# Designing a minibinder against Cas2

An isoleucine ends the target chain, placing a branched, oily side chain at the tip of a hydrophobic tail. The target is the CRISPR-associated endoribonuclease Cas2 from Cytophagales, and the binder is a helical miniprotein of 87 residues. All structures and binding outcomes here are computed predictions, not assay results.

Target sequence: MLYLASYDIENDKLRLKVANSLLAAGLERLQRSVFVGTLDDGGQQRLLTEINRYLLDADPAGTQFMLMPLAEAYARKTDWLGHGPPDWTYHCHQALTLII

Starting binder: SLREEIERLFEELAELFRENGYDASGFIYRFRRAAGRPDYLRVIKEAALERLDRAAASGEISEEFAERAKRLIEALYRKEIELFRAS

Modelled complex:
């Protein structure tokens, strides 16, 4: 399923860990704190479990993370201004094959 | 040129994966999108190396395939860093 991930995290070290976990999970960074990509159910659960572990060590008032499912048909209709949009055709047709 | 070398390495990686019944296109897309961002490239590379090691350890892929894939990914990373420093 296609997801949008976004976070607002005050702690610099925690923020870097979350960003690196999203990159390592195969999501593309669209903005400083906004990522997009496709995850299967196992990948989604592993990512949420990993990030939740980071958040348990943080001040709840300065920390939030969301992972929102996107309908592919509507993602393709995204209005984009500025530097290069992501390849929505790629993201909407990505095979979930990171068993390499 | 460095760009041409990088493109040849991407083609080699894609062919290696295809020959082994896998698809490297997701990695190639993400690596291309991270060009110019050394820290992103390093994370993407390290995650791919870890996945290859894990798959080889479980027997899902051969050690030979994993080692060849890792060498290509390391070479891609080095060339992208070299290109970034030259720009």
């Amino acid at each position: 399923m296609l997801y949008l991930a976004s976070y607002d995290i005050e702690n610099d070290k925690l923020r870097l860990k979350v960003a690196n976990s999203l990159l390592a999970a195969g999501l593309e960074r669209l903005q400083r704190s906004v990522f997009v990509g496709t995850l299967d159910d196992g990948g989604q659960q592993r990512l949420l479990t990993e990030i939740n572990r980071y958040l348990l060590d943080a001040d709840p008032a300065g920390t939030q993370f969301m992972l929102m499912p996107l309908a592919e048909a509507y993602a393709r209709k995204t209005d984009w201004l500025g530097h290069g949009p992501p390849d929505w055709t790629y993201h909407c047709h990505q095979a979930l094959t990171l068993i390499i | 040129s460095l760009r041409e070398e990088i493109e040849r390495l991407f083609e080699e990686l894609a062919e290696l994966f295809r020959e082994n019944g896998y698809d490297a296109s997701g990695f190639i897309y993400r690596f291309r999108r991270a060009a110019g961002r050394p820290d992103y490239l390093r994370v993407i590379k390290e995650a791919a190396l870890e996945r290859l090691d894990r798959a080889a350890a479980s027997g899902e892929i051969s050690e030979e395939f994993a080692e060849r894939a890792k060498r290509l990914i390391e070479a891609l990373y080095r060339k992208e860093i070299e290109l970034f420093r030259a720009s």

In the starting model, binder Phe17 and Leu52 rest against that terminal residue, Ile100, and binder Tyr22 meets the neighboring Ile99. On the binder's second helix, Tyr29 and Arg33 engage target Glu28, while Arg30 lies against target Gly26. The third helix covers target Asn20, Leu23 and Ala24, and its Tyr40 reaches target Arg29. Each trial edits the current lead, meaning the best binder so far.

1. What happens when Phe17 to Leu, in the first helix, is paired with Tyr22 to Arg in the following loop? The pair is predicted to improve binding and is carried forward. Leu17 still touches target Ile100, and Arg22 still touches Ile99. Binder Leu13 and Ile73 now also reach Ile100, so the tail may settle more fully among the helices, though neither edit can be credited alone.

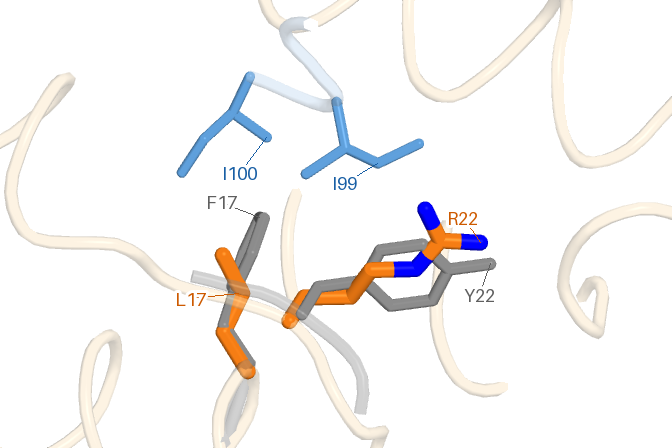
Phe17 to Leu and Tyr22 to Arg, with old side chains in gray, new ones in orange, and target Ile99 and Ile100 in blue. In every panel, a dashed line is a polar contact in that particular model; the text counts only contacts that most of the models share.

2. How does Leu52 to Val fare in the third helix? It ranks lower, so leucine stays. Leu52 sits against target Ile100, whereas valine only grazes Ile99 and Ile100. Both side chains are hydrophobic, but valine is a carbon shorter and probably lacks the reach.

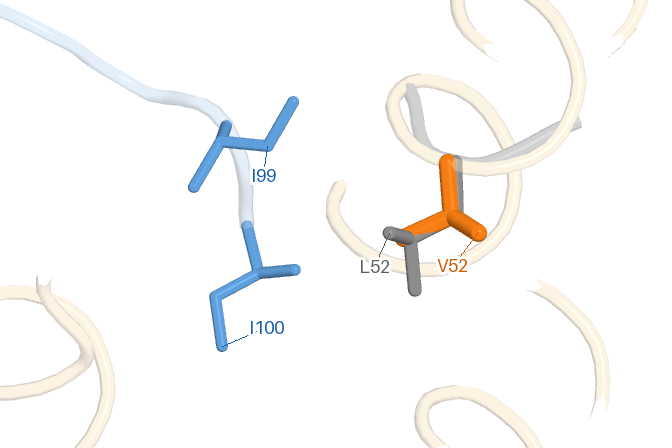
Leu52 to Val beside target Ile99 and Ile100.

3. What does Tyr40 to Asp do, earlier in the same helix? It is predicted to boost binding and joins the current lead. Tyrosine hydrogen-bonds to target Arg29; aspartate forms a salt bridge with it and keeps the contact with Leu23. Pairing opposite charges is the likely benefit. The tail contacts also shift: binder Leu17 now meets Ile99, Arg22 meets Ile100, Leu13 lets go of Ile100, and Phe27 gains a backbone hydrogen bond with target Leu98.

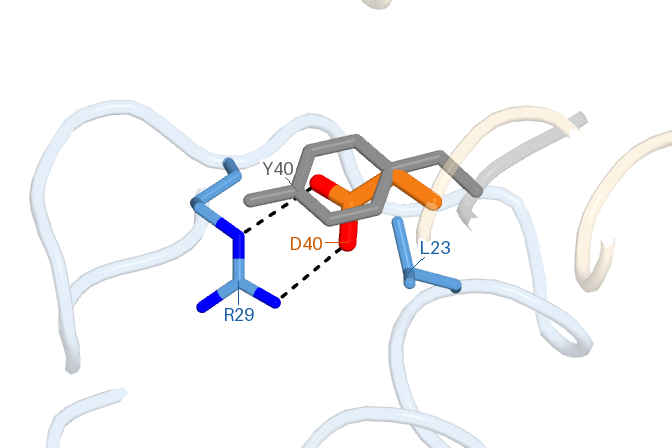
Tyr40 to Asp with target Leu23 and Arg29.

4. Does Ser87 to Ala, at the binder's end, make a difference? Predicted binding is about the same, and the edit is not kept. Neither residue has a lasting contact with the target. Elsewhere, binder Arg30 loses its hydrogen bond to the backbone of target Leu98, at no evident cost.

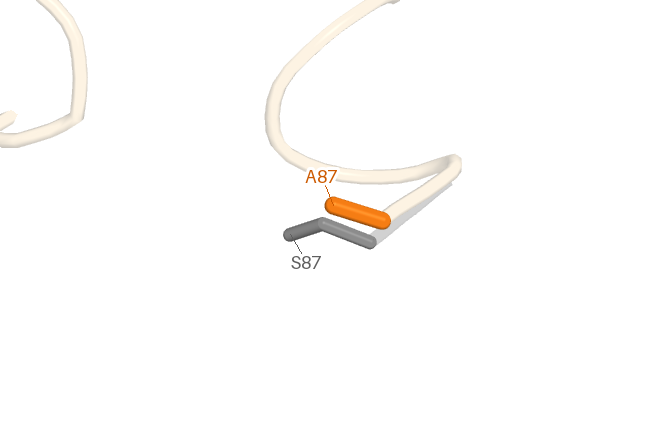
Ser87 to Ala, with no target residue near enough to draw.

5. What comes of Arg30 to Lys in the second helix? The edit is predicted to impair binding, and arginine remains. In the current lead, Arg30 touches target Gly26 and Leu98 and hydrogen-bonds to Tyr90 and the Leu98 backbone. Lysine keeps only the Gly26 and Tyr90 contacts, and binder Ala48 and Arg51 lose touch with target Ile99. Since the charge is unchanged, arginine's longer reach and broad, flat tip may be what helps to position the tail.

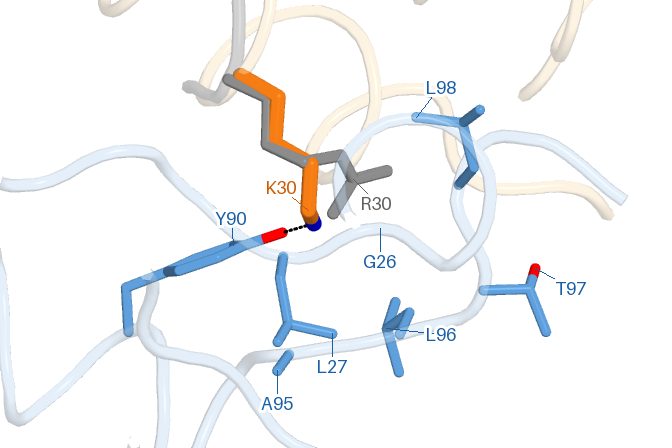
Arg30 to Lys among target residues including Gly26, Tyr90 and Leu98.

6. How does the design respond to Arg8 to Glu in the first helix? It ranks about level with the current lead, which stands. Neither side chain has a steady partner on the target, which probably explains why even a charge reversal is tolerated.

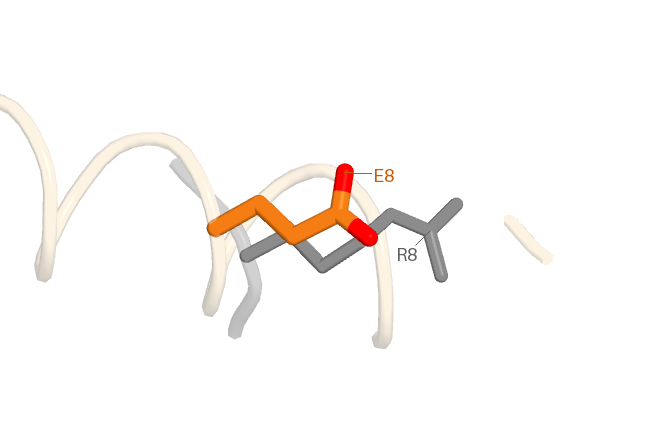
Arg8 to Glu, with no target residue within drawing range.

7. What about Gly36 to Asp, in the loop after the second helix? Predicted binding hardly changes, and glycine stays. Neither residue engages the target consistently. Binder Ile44 gains contact with target Leu23, while binder Phe27 and Arg30 lose their hydrogen bonds to the Leu98 backbone. These shifts may be minor or may offset each other.

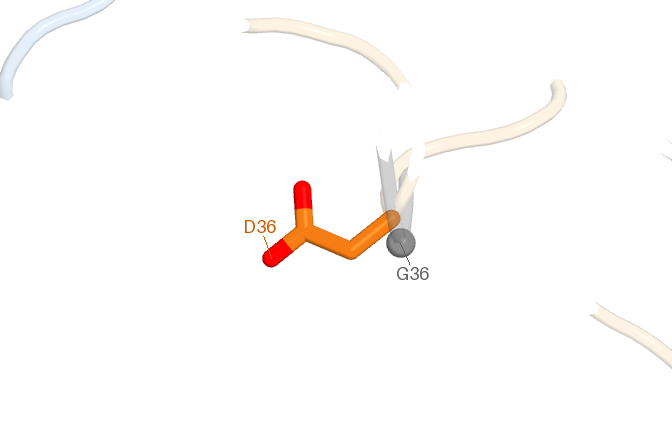
Gly36 to Asp, with no target residue close enough to show.

8. What follows from Arg30 to Leu together with Arg33 to Phe? The design ranks far lower, and both edits are dropped. Leu30 touches target Gly26 and Glu28 but gives up the hydrogen bonds to Tyr90 and Leu98. Phe33 lies against target Glu28 and Arg29, without arginine's salt bridge to Glu28 or its hydrogen bonds to the Gly84 and Pro85 backbone. Oily side chains seem poor substitutes on this polar surface, although the trial cannot divide the loss between them.

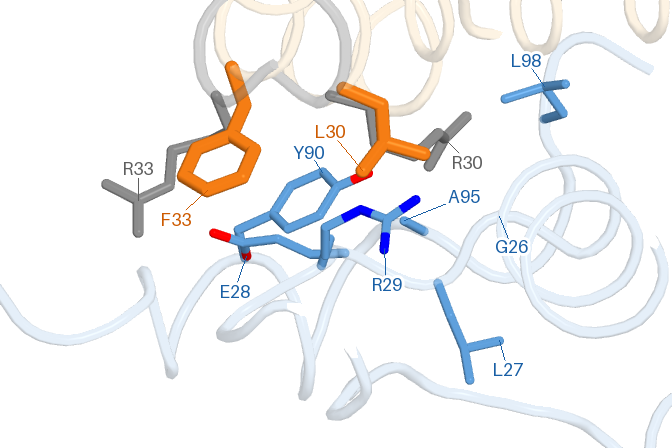
Arg30 to Leu and Arg33 to Phe near target Gly26, Glu28, Arg29, Tyr90 and Leu98.

9. Where does Glu60 to Lys, in the loop after the third helix, leave the design? It ranks higher and becomes the current lead. Glutamate only brushes target Ile100, and lysine has no stable target contact, so direct contacts do not explain the gain. The effect may be indirect: binder Leu13 and Leu17 return to Ile100, Arg22 returns to Ile99, and Phe27 loses its backbone bond with target Leu98.

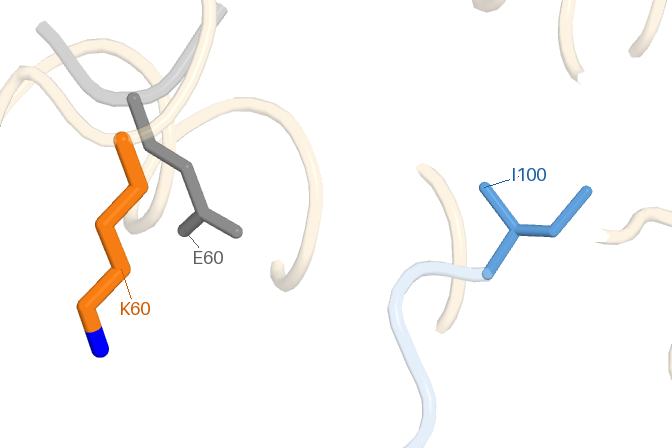
Glu60 to Lys with target Ile100.

10. What is the effect of Phe27 to Tyr in the second helix? Predicted binding holds about steady, and phenylalanine is retained. Both rings rest on target Ile100, so the added hydroxyl appears neither to help nor to interfere.

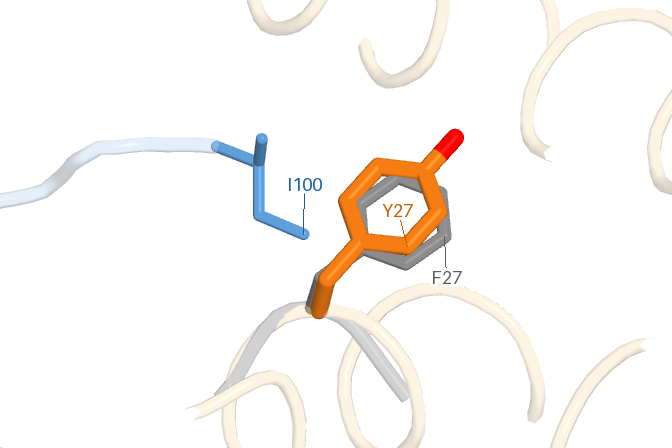
Phe27 to Tyr next to target Ile100.

11. How do Ile44 to Ala, in the third helix, and Ile61 to Leu, in the next loop, fare together? They are predicted to diminish binding greatly and are discarded. Ile44 contacts target Leu23, which alanine no longer does. Leu61 sits more closely against target Ile99 than isoleucine does, and binder Arg37 gains contact with target Arg29. Lost hydrophobic bulk at position 44 is a plausible cause, but neither edit is tested alone.

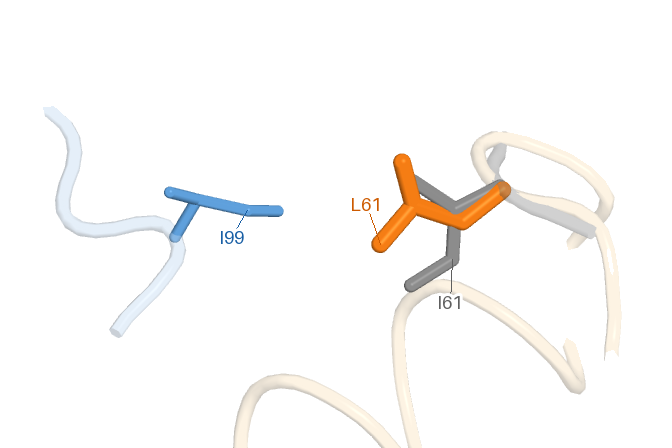
Ile61 to Leu beside target Ile99.

12. What does Ala48 to Val do in the third helix? It ranks far lower, so alanine stays. Alanine nestles against target Ile100, while valine holds no steady target contact. Binder Arg30 trades a hydrogen bond to the Ile100 backbone for one to the Leu23 backbone, and Arg33 loses its bonds to target Gly84 and Pro85. Valine branches close to the helix and may crowd the tail out of place.

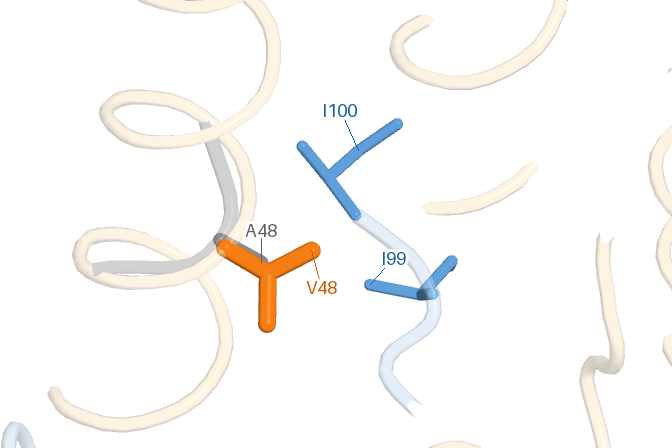
Ala48 to Val with target Ile99 and Ile100.

13. What happens with Arg33 to Tyr? This edit is predicted to impair binding severely and is not kept. Tyrosine still touches target Glu28, but the salt bridge and the hydrogen bonds to Gly84 and Pro85 disappear, as does the contact between binder Ile44 and target Leu23. This single edit isolates position 33 and suggests that it needs arginine's charge and multiple hydrogen-bond donors.

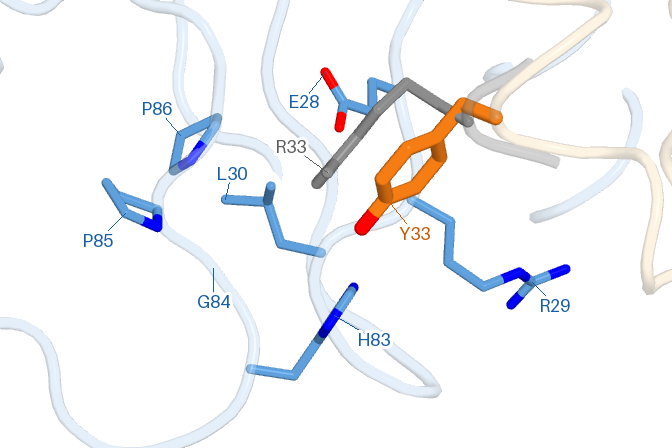
Arg33 to Tyr among target residues including Glu28, Gly84 and Pro85.

14. How does Phe27 to Met compare with the current lead? It ranks lower, and phenylalanine remains. Methionine still meets target Ile100, but binder Leu13 loses that contact. Binder Arg30 shifts its hydrogen bonding from the backbone of Ile100 to that of target Leu23 and Leu27, and Arg33 releases target Gly84. As tyrosine is tolerated here, a rigid ring may seat the tail better than a flexible chain does.

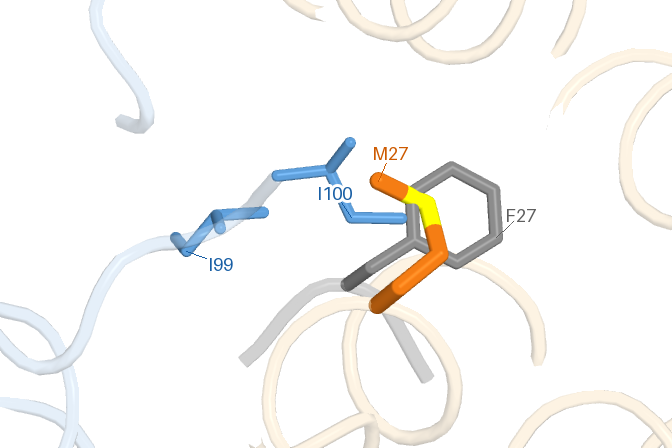
Phe27 to Met near target Ile99 and Ile100.

15. What comes of Leu52 to Gln? The edit is predicted to diminish binding and is set aside. Leucine's contact with target Ile100 gives way to a light brush against Ile99 and Ile100, and binder Arg51 loses touch with target Leu98. Together with the valine result, this suggests that position 52 needs both length and hydrophobicity.

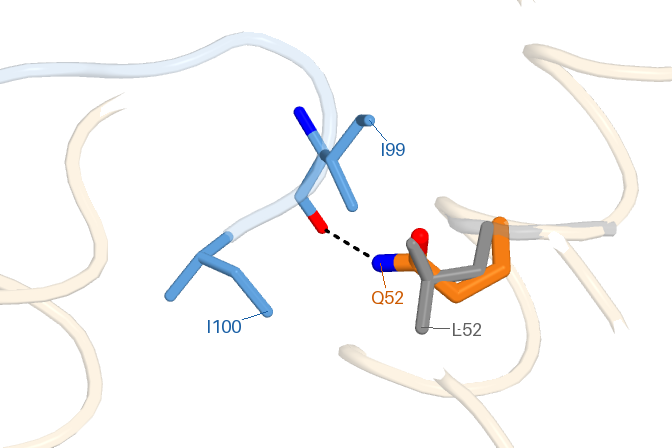
Leu52 to Gln beside target Ile99 and Ile100.

16. Does Ser25 to Thr, in the second helix, alter the ranking? The design ranks about the same, and serine stays. Both small hydroxyl side chains only skim target Tyr90, so the extra methyl group apparently has little to act on.

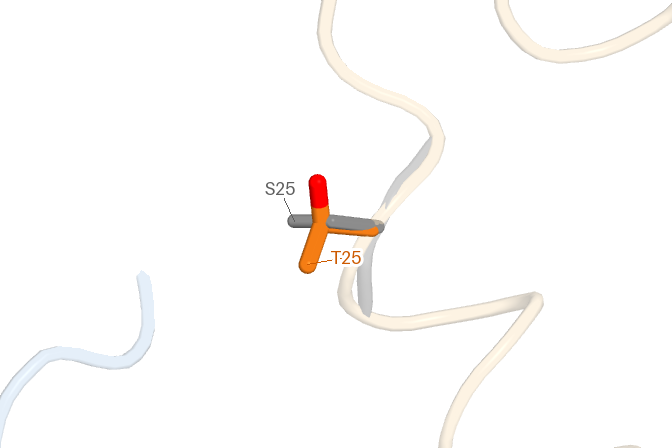
Ser25 to Thr, with no target residue close enough to be drawn.

17. What is the effect of Leu17 to Val? Predicted binding is essentially unchanged, and leucine is retained. Leucine lies against target Ile100, whereas valine scarcely reaches it. The same shortening is costly at position 52, so the residues around Ile100 seem to contribute unequally.

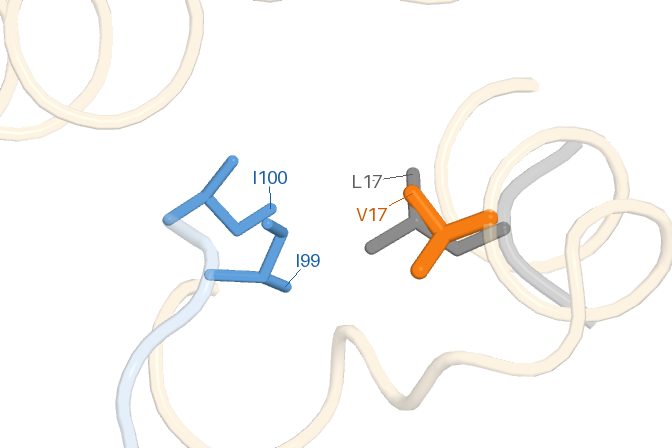
Leu17 to Val with target Ile99 and Ile100.

18. How does Arg33 to Leu fare alongside Arg37 to Lys in the nearby loop? The pair ranks far lower, and neither edit is kept. Leu33 touches target Glu28 but cannot form the salt bridge or the hydrogen bonds to Gly84 and Pro85, and binder Ile44 parts from target Leu23. Lys37, like arginine, leaves a positive charge close to target Arg29. The resemblance to trial 13 points to position 33, though a contribution from Lys37 cannot be excluded.

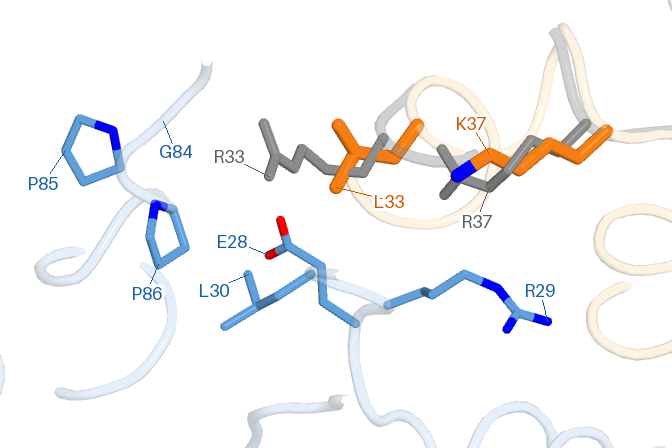
Arg33 to Leu and Arg37 to Lys near target Glu28, Arg29, Gly84 and Pro85.

19. What does Ala48 to Gln do? It is predicted to impair binding, and alanine stays. Glutamine exchanges alanine's contact with target Ile100 for contact with Ile99 and a hydrogen bond to its backbone. Binder Leu13 and Leu17 also switch from Ile100 to Ile99, which Phe27 gains and Arg22 loses. The larger side chain appears to displace the tail, and its flexibility may explain why it costs less than valine.

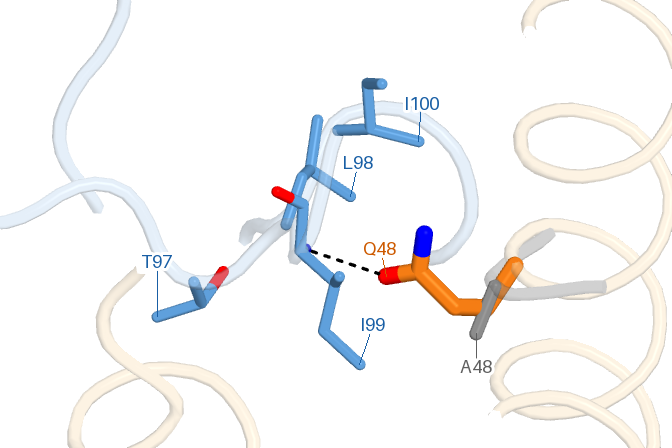
Ala48 to Gln with target Thr97, Leu98, Ile99 and Ile100.

The best design overall comes from trial 9 and carries Phe17 to Leu, Tyr22 to Arg, Tyr40 to Asp and Glu60 to Lys. It ranks far higher than the starting binder, and its interface is predicted with confidence.

Final binder: SLREEIERLFEELAELLRENGRDASGFIYRFRRAAGRPDDLRVIKEAALERLDRAAASGKISEEFAERAKRLIEALYRKEIELFRAS

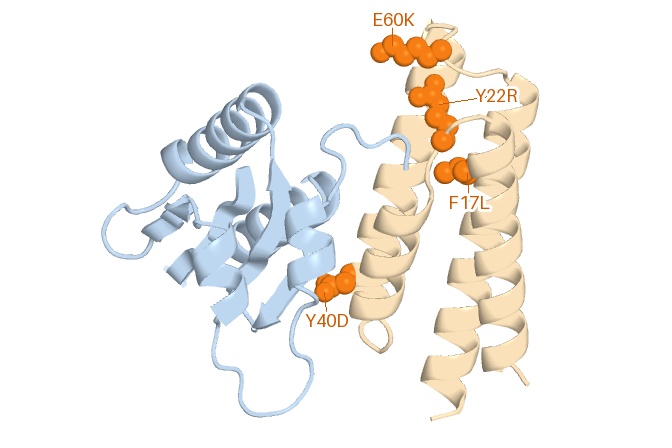
The whole final complex, with the target in pale blue, the binder in pale orange, and side chains that differ from the start as orange spheres.

For this target, the predictions favor a close, hydrophobic fit around the terminal Ile100. The binder supplies it with an aromatic ring at position 27, a small alanine at 48 and a leucine at 52, supported by Leu13, Ile73 and a more tolerant position 17. Binder Arg22 and Arg51 also lie along the tail, and lysine is favored over glutamate at 60 for reasons the contacts leave unclear. Beside the tail, binder Val43, Ile44 and Ala47 cover the hydrophobic patch at target Leu23 and Ala24, though none is tested alone.

On the polar part of the site, the predictions favor complementary charges: binder Arg33 for target Glu28 and the nearby backbone, and binder Asp40 for target Arg29. Binder Tyr29, never edited, adds a hydrogen bond to Glu28, and arginine is preferred to lysine at 30. The changes to avoid, according to the predictions, are aromatic or oily replacements for Arg33, added bulk at 48, a shorter or polar side chain at 52, loss of the ring at 27, and the pairing of alanine at 44 with leucine at 61.